# Mutating a nanobody against a LytTR-type domain

The target was an HTH LytTR-type domain-containing protein from Portibacter lacus, possibly a single domain of it. The site combined strands, polar loops and a hydrophobic stretch of the C-terminal helix.

Target sequence: MDSKIPITTFRKILSFDPLKNESKAIELAISKKNNTTTVNIDRIIYLKSNSSYTVIHMDDGTKIVSSTTLKKYADKLGNESFLQVHPSYLINKSSISCYMANQNKIILHNSQEIPVSNSKKEGLLNYLKTLMV

Starting nanobody: QVKLEESGGGSVQAGGSLRLSCAASGHTSNIYTMGWFRQVPGKEREGVARINTVFGRPWYADSVRDRFTISQDNAKNTVYLQMNSLKLEDTAIYYCTLRRLIIDSSGGPITVWGQGTQVTVSS

Modelled complex:
Amino acid sequence: MDSKIPITTFRKILSFDPLKNESKAIELAISKKNNTTTVNIDRIIYLKSNSSYTVIHMDDGTKIVSSTTLKKYADKLGNESFLQVHPSYLINKSSISCYMANQNKIILHNSQEIPVSNSKKEGLLNYLKTLMV
Amino acid sequence: QVKLEESGGGSVQAGGSLRLSCAASGHTSNIYTMGWFRQVPGKEREGVARINTVFGRPWYADSVRDRFTISQDNAKNTVYLQMNSLKLEDTAIYYCTLRRLIIDSSGGPITVWGQGTQVTVSS
């Protein structure tokens, strides 16, 4: 066992959720030092770069330390549910509580403050405007 | 001006349930997050639960996870907090809160607070 499993593969497997409704649980394989674990991406609040590691912050307060870089996760997750607002931060779009424009910071549902880089500000504002209609 | 209408508090024995409601009215554009904080006299306010009104994503403090459920009406301006398996330590004033999506220097406070609703849990 050994190689990482693509996100799309986990998504298709989880489509068999026995609950009625079309709820879809999309799982992400997290590479840790000695093993791999999986998490539901809906439970992720944000991912933060720590040197060559990534720390995945979960909605229950759990932190998972991954041996894979933030860039690798950004590439896997794409921009459907996640938004990179700073070179060190990839946030779940659904975890945004508000954006403080004067401080150029995002506040997440768990009260975590996330800095926004200047180069990402315009793209962030364009996205947020689509949520206000 | 946005206005918060809170209801649903009261007294209950430990193990019981209560449901809080909070409706926002007035200037409701740009509302993005609604939820509750609570305060025990002499202690700091603490977040209890929040919901993203666009995605429906909830957040819960560890002390209430699995016992409290936050939800919203189809009209995004009303939220509910179902509080089950209540404990003595849940006794507090519960404040409905909201935040707008974008906060700039011309806006009002970052968080708008309701007047508060007493919840009392007795043995």

Numbering runs sequentially along each chain and follows no antibody scheme. All structures, and all judgments of whether binding rose, fell or held, came from computation rather than measurement.

Initially, the binder's CDR1 lay near target I96 and S97, CDR2 met target S94 and H109, and CDR3 ran along target C98–A101 and against the helix.

## 1. I31→F

Our model suggested that I31→F greatly enhanced recognition of the target. Neither side chain made steady target contact from this CDR1 position. The pose shifted and binder Y32 left target I96, but the contacts did not explain the gain. This variant became the current lead.

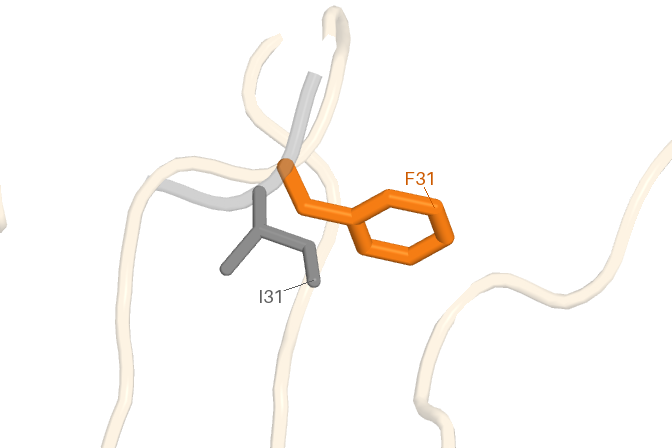
Close-up of I31→F, old side chain gray and new orange, with no target residue (blue in other close-ups) near enough to draw. Throughout, dashed lines are the polar contacts of just the one model drawn; a bond that most other predictions lack is treated as absent in the text.

## 2. R99→Q + I103→P

The predicted effect of R99→Q + I103→P was favorable for binding. In CDR3, glutamine kept arginine's hydrogen bond to target S97. Proline, which lacks a backbone NH, gave up isoleucine's backbone bonds to target Y99 and A101 but packed against M100 as well as C98. The pose shifted, bringing binder F31 onto target I96 and L131. Neither mutation could be credited alone, and both were carried forward.

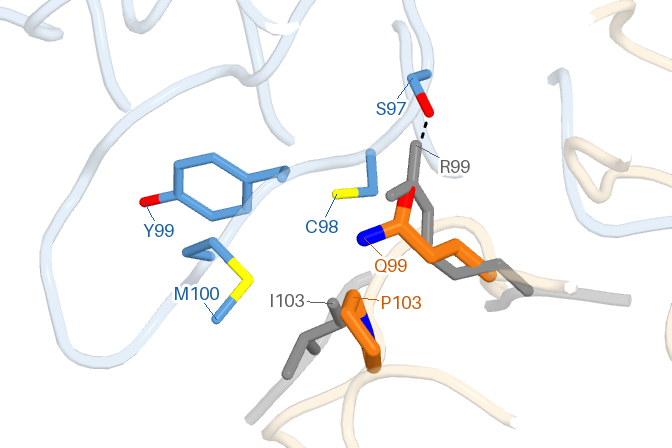
R99→Q + I103→P with target S97, C98, Y99 and M100.

## 3. L101→G

Given L101→G, the model expected sharply diminished binding. Glycine preserved this CDR3 position's backbone pairing with target Y99 but lost leucine's packing against target L128, L131 and M132. Covering that hydrophobic patch therefore appeared important. The mutation was discarded.

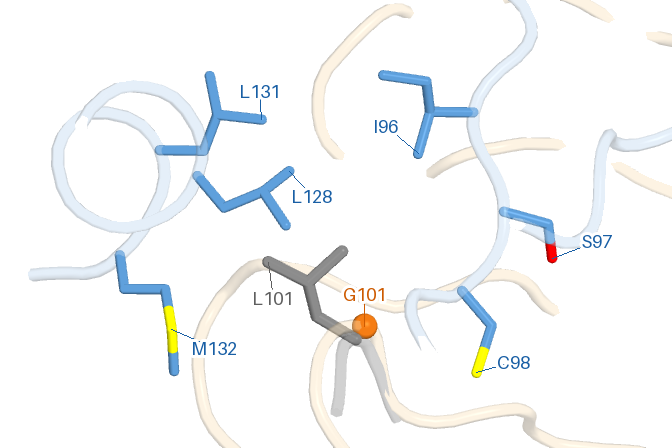
L101→G with target L128, L131 and M132.

## 4. N52→T

For N52→T, the computed verdict was roughly neutral. In CDR2, asparagine had hydrogen-bonded to the backbone of target S94, whereas threonine only grazed S94, I96 and H109. That bond seemed dispensable. The current lead was retained.

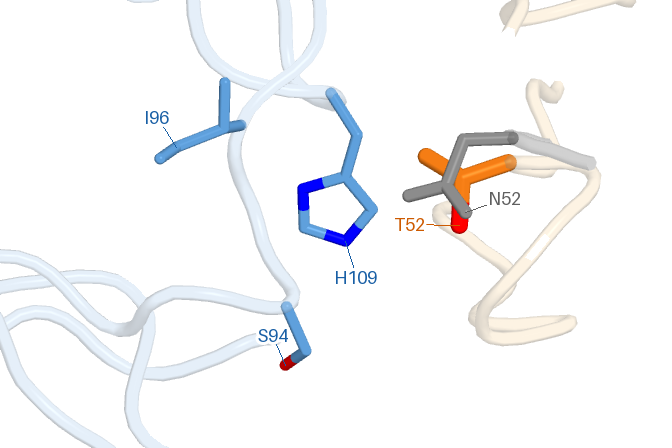
N52→T with target S94, I96 and H109.

## 5. T33→A + D104→I + I110→L

Modelling suggested that T33→A + D104→I + I110→L severely hindered recognition. No reliable pose emerged. Binder T33 had hydrogen-bonded to target S97, binder D104 to the backbone of target A101 and N102, and binder I110 had touched target M100. Removing two polar side chains plausibly contributed, though no mutation was isolated. None was kept.

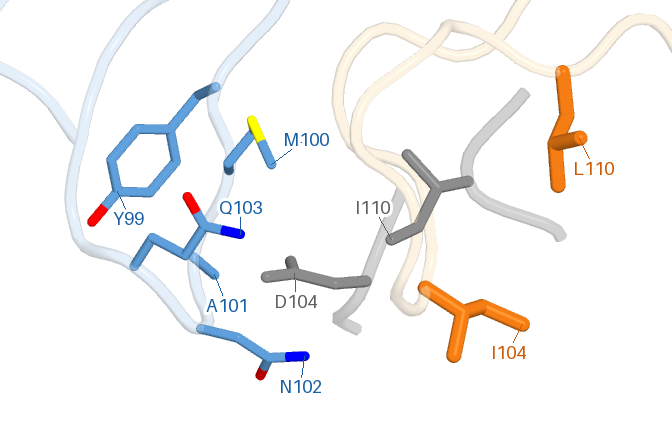
D104→I + I110→L with target Y99 through Q103.

## 6. N30→I + R57→G + P103→W

N30→I + R57→G + P103→W was predicted to be highly unfavorable, and the variant was dropped. It could not be placed with confidence. Binder N30 had bonded to the backbone of target V133, binder R57 to target S94 and the D42–I44 backbone, and binder P103 had rested on target C98 and M100. Losing arginine's network was one possible cause.

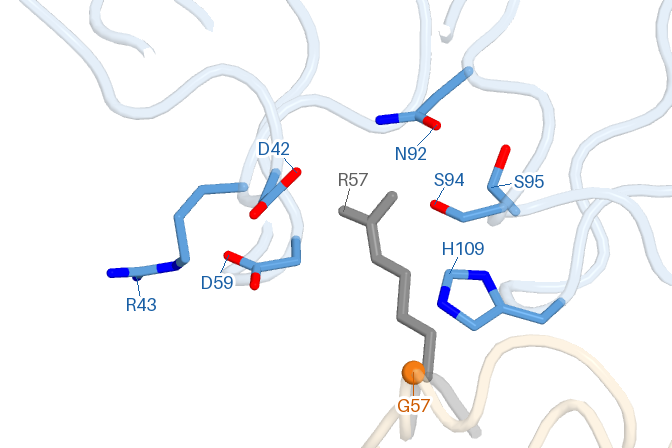
R57→G laid onto the earlier design's pose, with target D42, R43, S94 and H109.

## 7. D104→G + I110→D

With D104→G + I110→D, expected binding was diminished. Glycine lost this CDR3 position's contacts with target M100, A101 and N102. Aspartate at binder 110 scarcely reached target M100, whose nonpolar side chain is a poor partner for a charge. Either could have been responsible, and neither was kept.

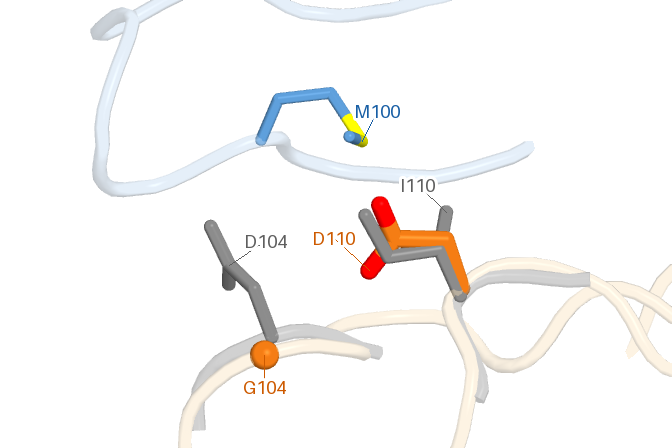
D104→G + I110→D with target M100, the old binder laid onto the new pose.

## 8. R100→N + I102→M

The computed verdict on R100→N + I102→M was little change. Both residues at binder 100 merely brushed target S97 and C98. Methionine at binder 102 kept target M132 and traded Y99 for L128, apparently an even hydrophobic exchange. The current lead stood.

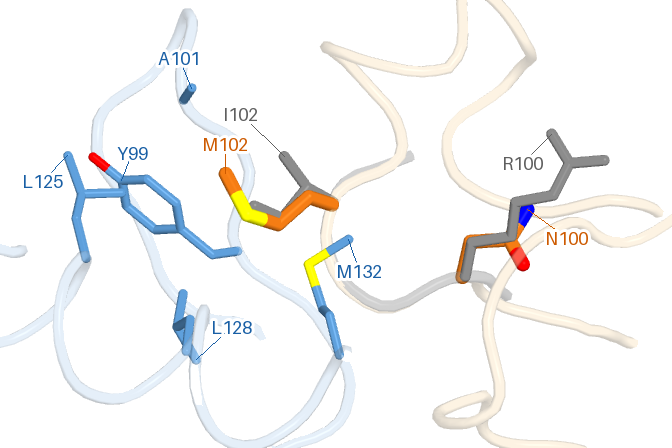
R100→N + I102→M with target Y99, L128 and M132.

## 9. P103→F

The model indicated that P103→F hindered recognition. Phenylalanine restored backbone bonds to target Y99 and A101 and kept M100, but left C98, while binder T33 lost some contact with target S97. Proline's compact, rigid ring may have set the loop more suitably than those extra bonds did. Proline stayed.

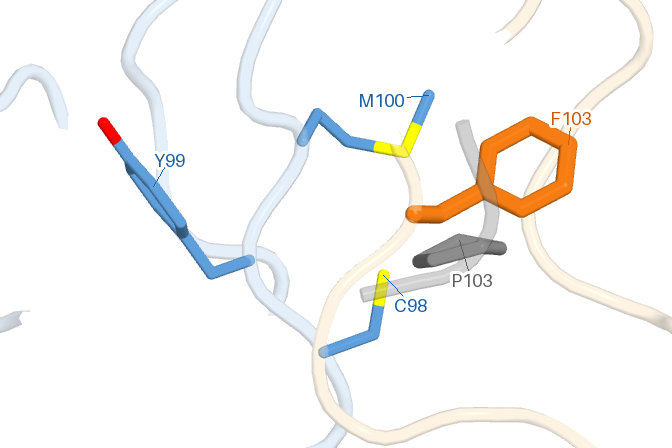
P103→F with target C98, Y99 and M100.

## 10. R57→I

The predicted effect of R57→I was strongly unfavorable. Arginine had reached from CDR2 to hydrogen-bond with target S94 and the D42–I44 backbone. Isoleucine, shorter and without side-chain donors, made only glancing contacts, and the pose shifted. This polar region evidently favored a long donor, so arginine was retained.

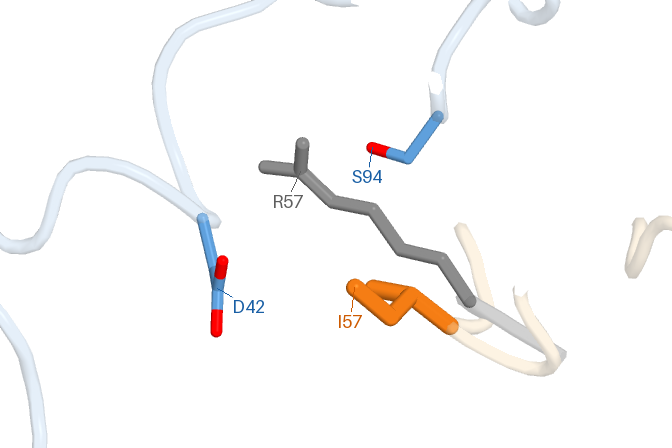
R57→I with target D42 and S94, the old binder laid onto the new pose.

## 11. T33→Q + L101→M + I110→H

Given T33→Q + L101→M + I110→H, the model expected much weaker binding. Glutamine bonded to the side chain of target S97 but not its backbone, methionine exchanged target L131 for I96, and histidine lost target M100. The pose also shifted. The cost could not be apportioned, and all three were discarded.

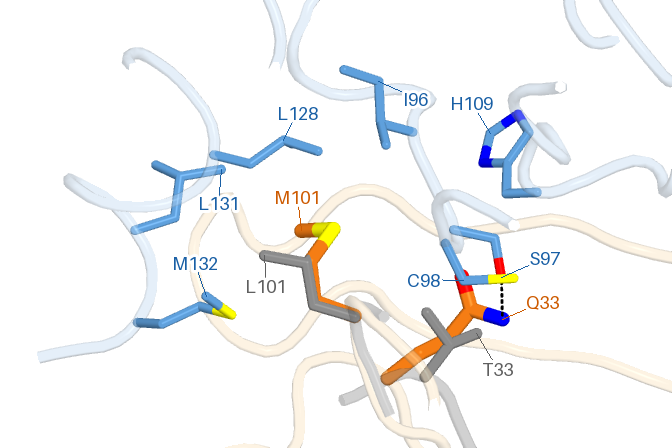
T33→Q + L101→M with target I96, S97, L128, L131 and M132.

## 12. F31→L + F55→E + L101→Y

For F31→L + F55→E + L101→Y, the computed verdict was a large loss, with no dependable pose. All three original residues, one from each CDR, had packed against target L131. Shrinking one, charging another and enlarging the third probably disrupted that shared hydrophobic cluster. The current lead was unchanged.

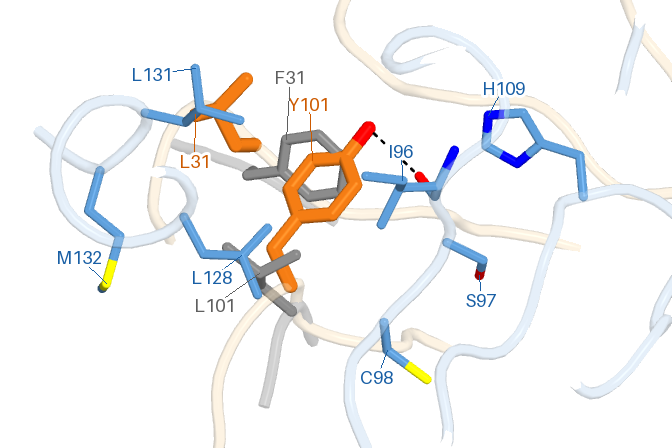
F31→L + L101→Y with target I96, L128, L131 and M132.

## 13. T53→N + I102→W + I110→V

Our model suggested that T53→N + I102→W + I110→V enhanced recognition. Binder 53, in CDR2, had no steady contact before or after. Tryptophan kept target Y99 and M132 and added L125 and L128, while valine touched target C98 as well as M100. Broader hydrophobic coverage was a likely explanation, although no mutation was tested alone. This variant became the current lead.

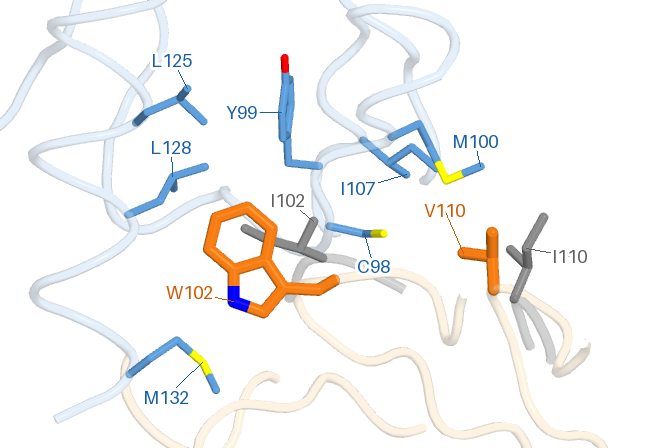
I102→W + I110→V with target C98, Y99, M100, L125, L128 and M132.

## 14. R50→D

R50→D was predicted to be unfavorable for binding. From CDR2, arginine had hydrogen-bonded to target S97, S111 and the H109 backbone. Aspartate bonded only to target H109, presumably lacking the reach and donors to bridge the others. It was not carried forward.

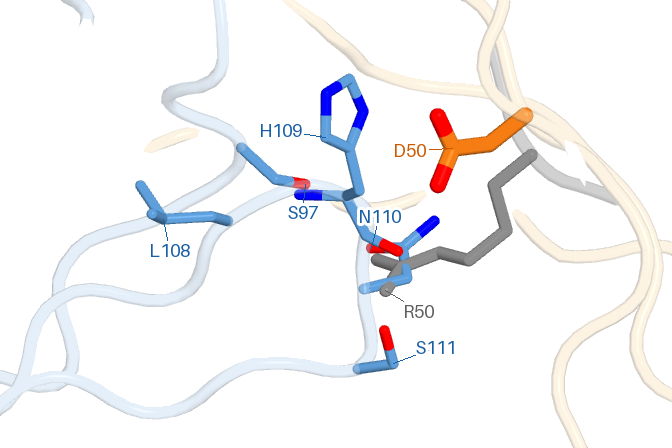
R50→D with target S97, H109 and S111.

## 15. W59→H + Q99→F

With W59→H + Q99→F, expected binding fell steeply, and no convincing pose was found. Binder W59 had covered target H109 and N110, and binder Q99 had bonded to target S97. Histidine offered less surface and phenylalanine's ring could not make that bond, so either might have mattered. Both were rejected.

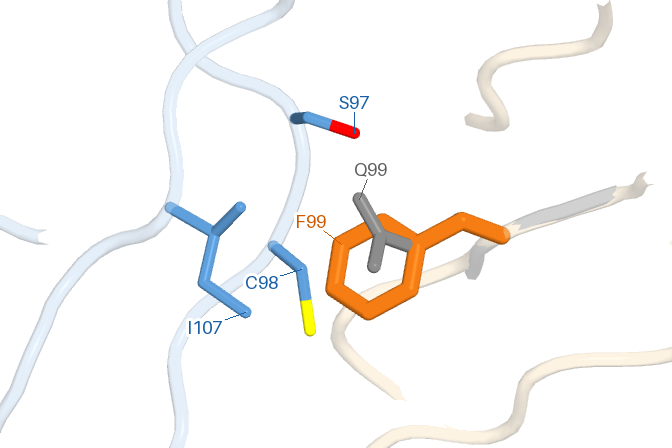
Q99→F laid onto the earlier design's pose, with target S97, C98 and I107.

## 16. P103→I + V110→T

The computed verdict on P103→I + V110→T was a large loss. Isoleucine left target M100 for the helix at L125, L128, K129 and M132, and threonine kept only target C98. Binder L101 lost its backbone pairing with target Y99, and binder W102 lost target L128, suggesting a rearranged CDR3. Neither mutation was kept.

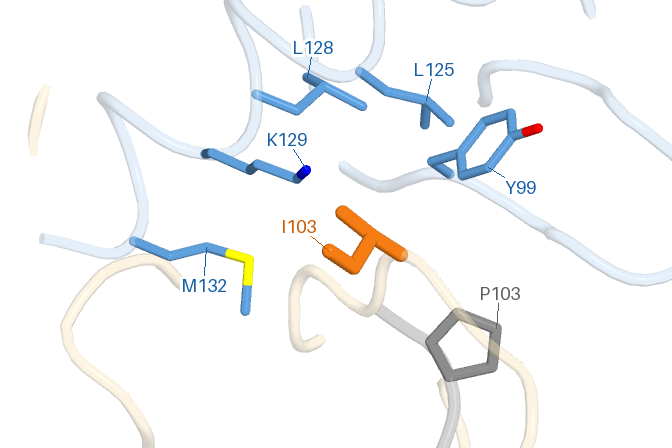
P103→I with target L125, L128, K129 and M132, the old binder laid onto the new pose.

## 17. N30→Y + F31→A + Q99→S

Modelling suggested that N30→Y + F31→A + Q99→S greatly hindered recognition. No trustworthy pose resulted. Binder N30 had touched target M132, binder F31 target S97 and L131, and binder Q99 target S97 and C98. Shortening the latter two may have left gaps, though the causes were inseparable. The variant was discarded.

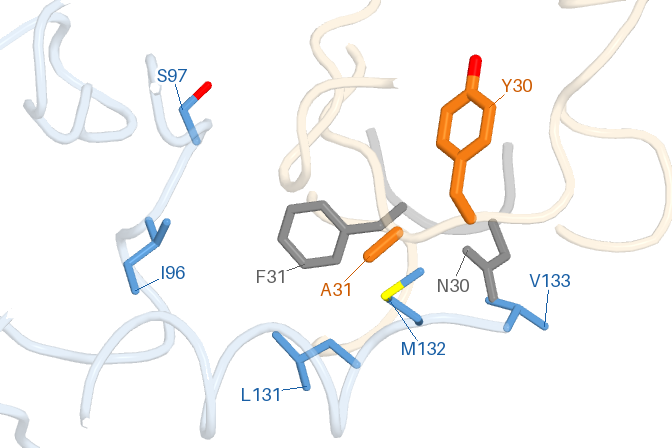
N30→Y + F31→A with target S97, L131 and M132.

## What the predictions favored

Variant 13 was the best overall, with a confidently modelled interface and far better predicted binding than the start. It carried I31→F + T53→N + R99→Q + I102→W + I103→P + I110→V.

Final sequence: QVKLEESGGGSVQAGGSLRLSCAASGHTSNFYTMGWFRQVPGKEREGVARINNVFGRPWYADSVRDRFTISQDNAKNTVYLQMNSLKLEDTAIYYCTLQRLWPDSSGGPVTVWGQGTQVTVSS

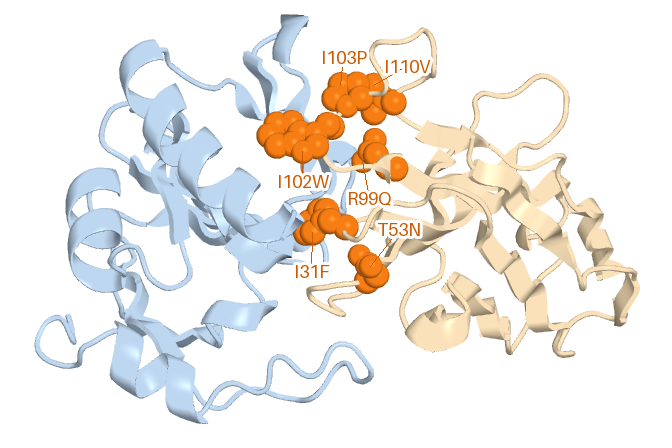
The whole final complex, target pale blue and binder pale orange, with side chains that differ from the start as orange spheres.

Against the target's helical patch of L125, L128, L131 and M132, the predictions favored substantial hydrophobic side chains: binder F31, F55, L101 and W102, with L101 also pairing with the backbone of target Y99. Over target C98 and M100, they favored compact nonpolar residues, binder P103 and V110.

The polar side favored long hydrogen-bond donors. Binder R57 engaged target S94, the D42 and I44 backbone and, through a salt bridge, D59. Binder R50 bridged target S97, H109 and S111. Binder T33 and Q99 also bonded to target S97, while binder W59 covered target H109 and N110.

Single mutations argued against shortening either arginine, removing the side chain of binder L101 or putting phenylalanine at binder 103. Combined mutations cautioned, less conclusively, against polar residues at binder 110 and against losing binder D104.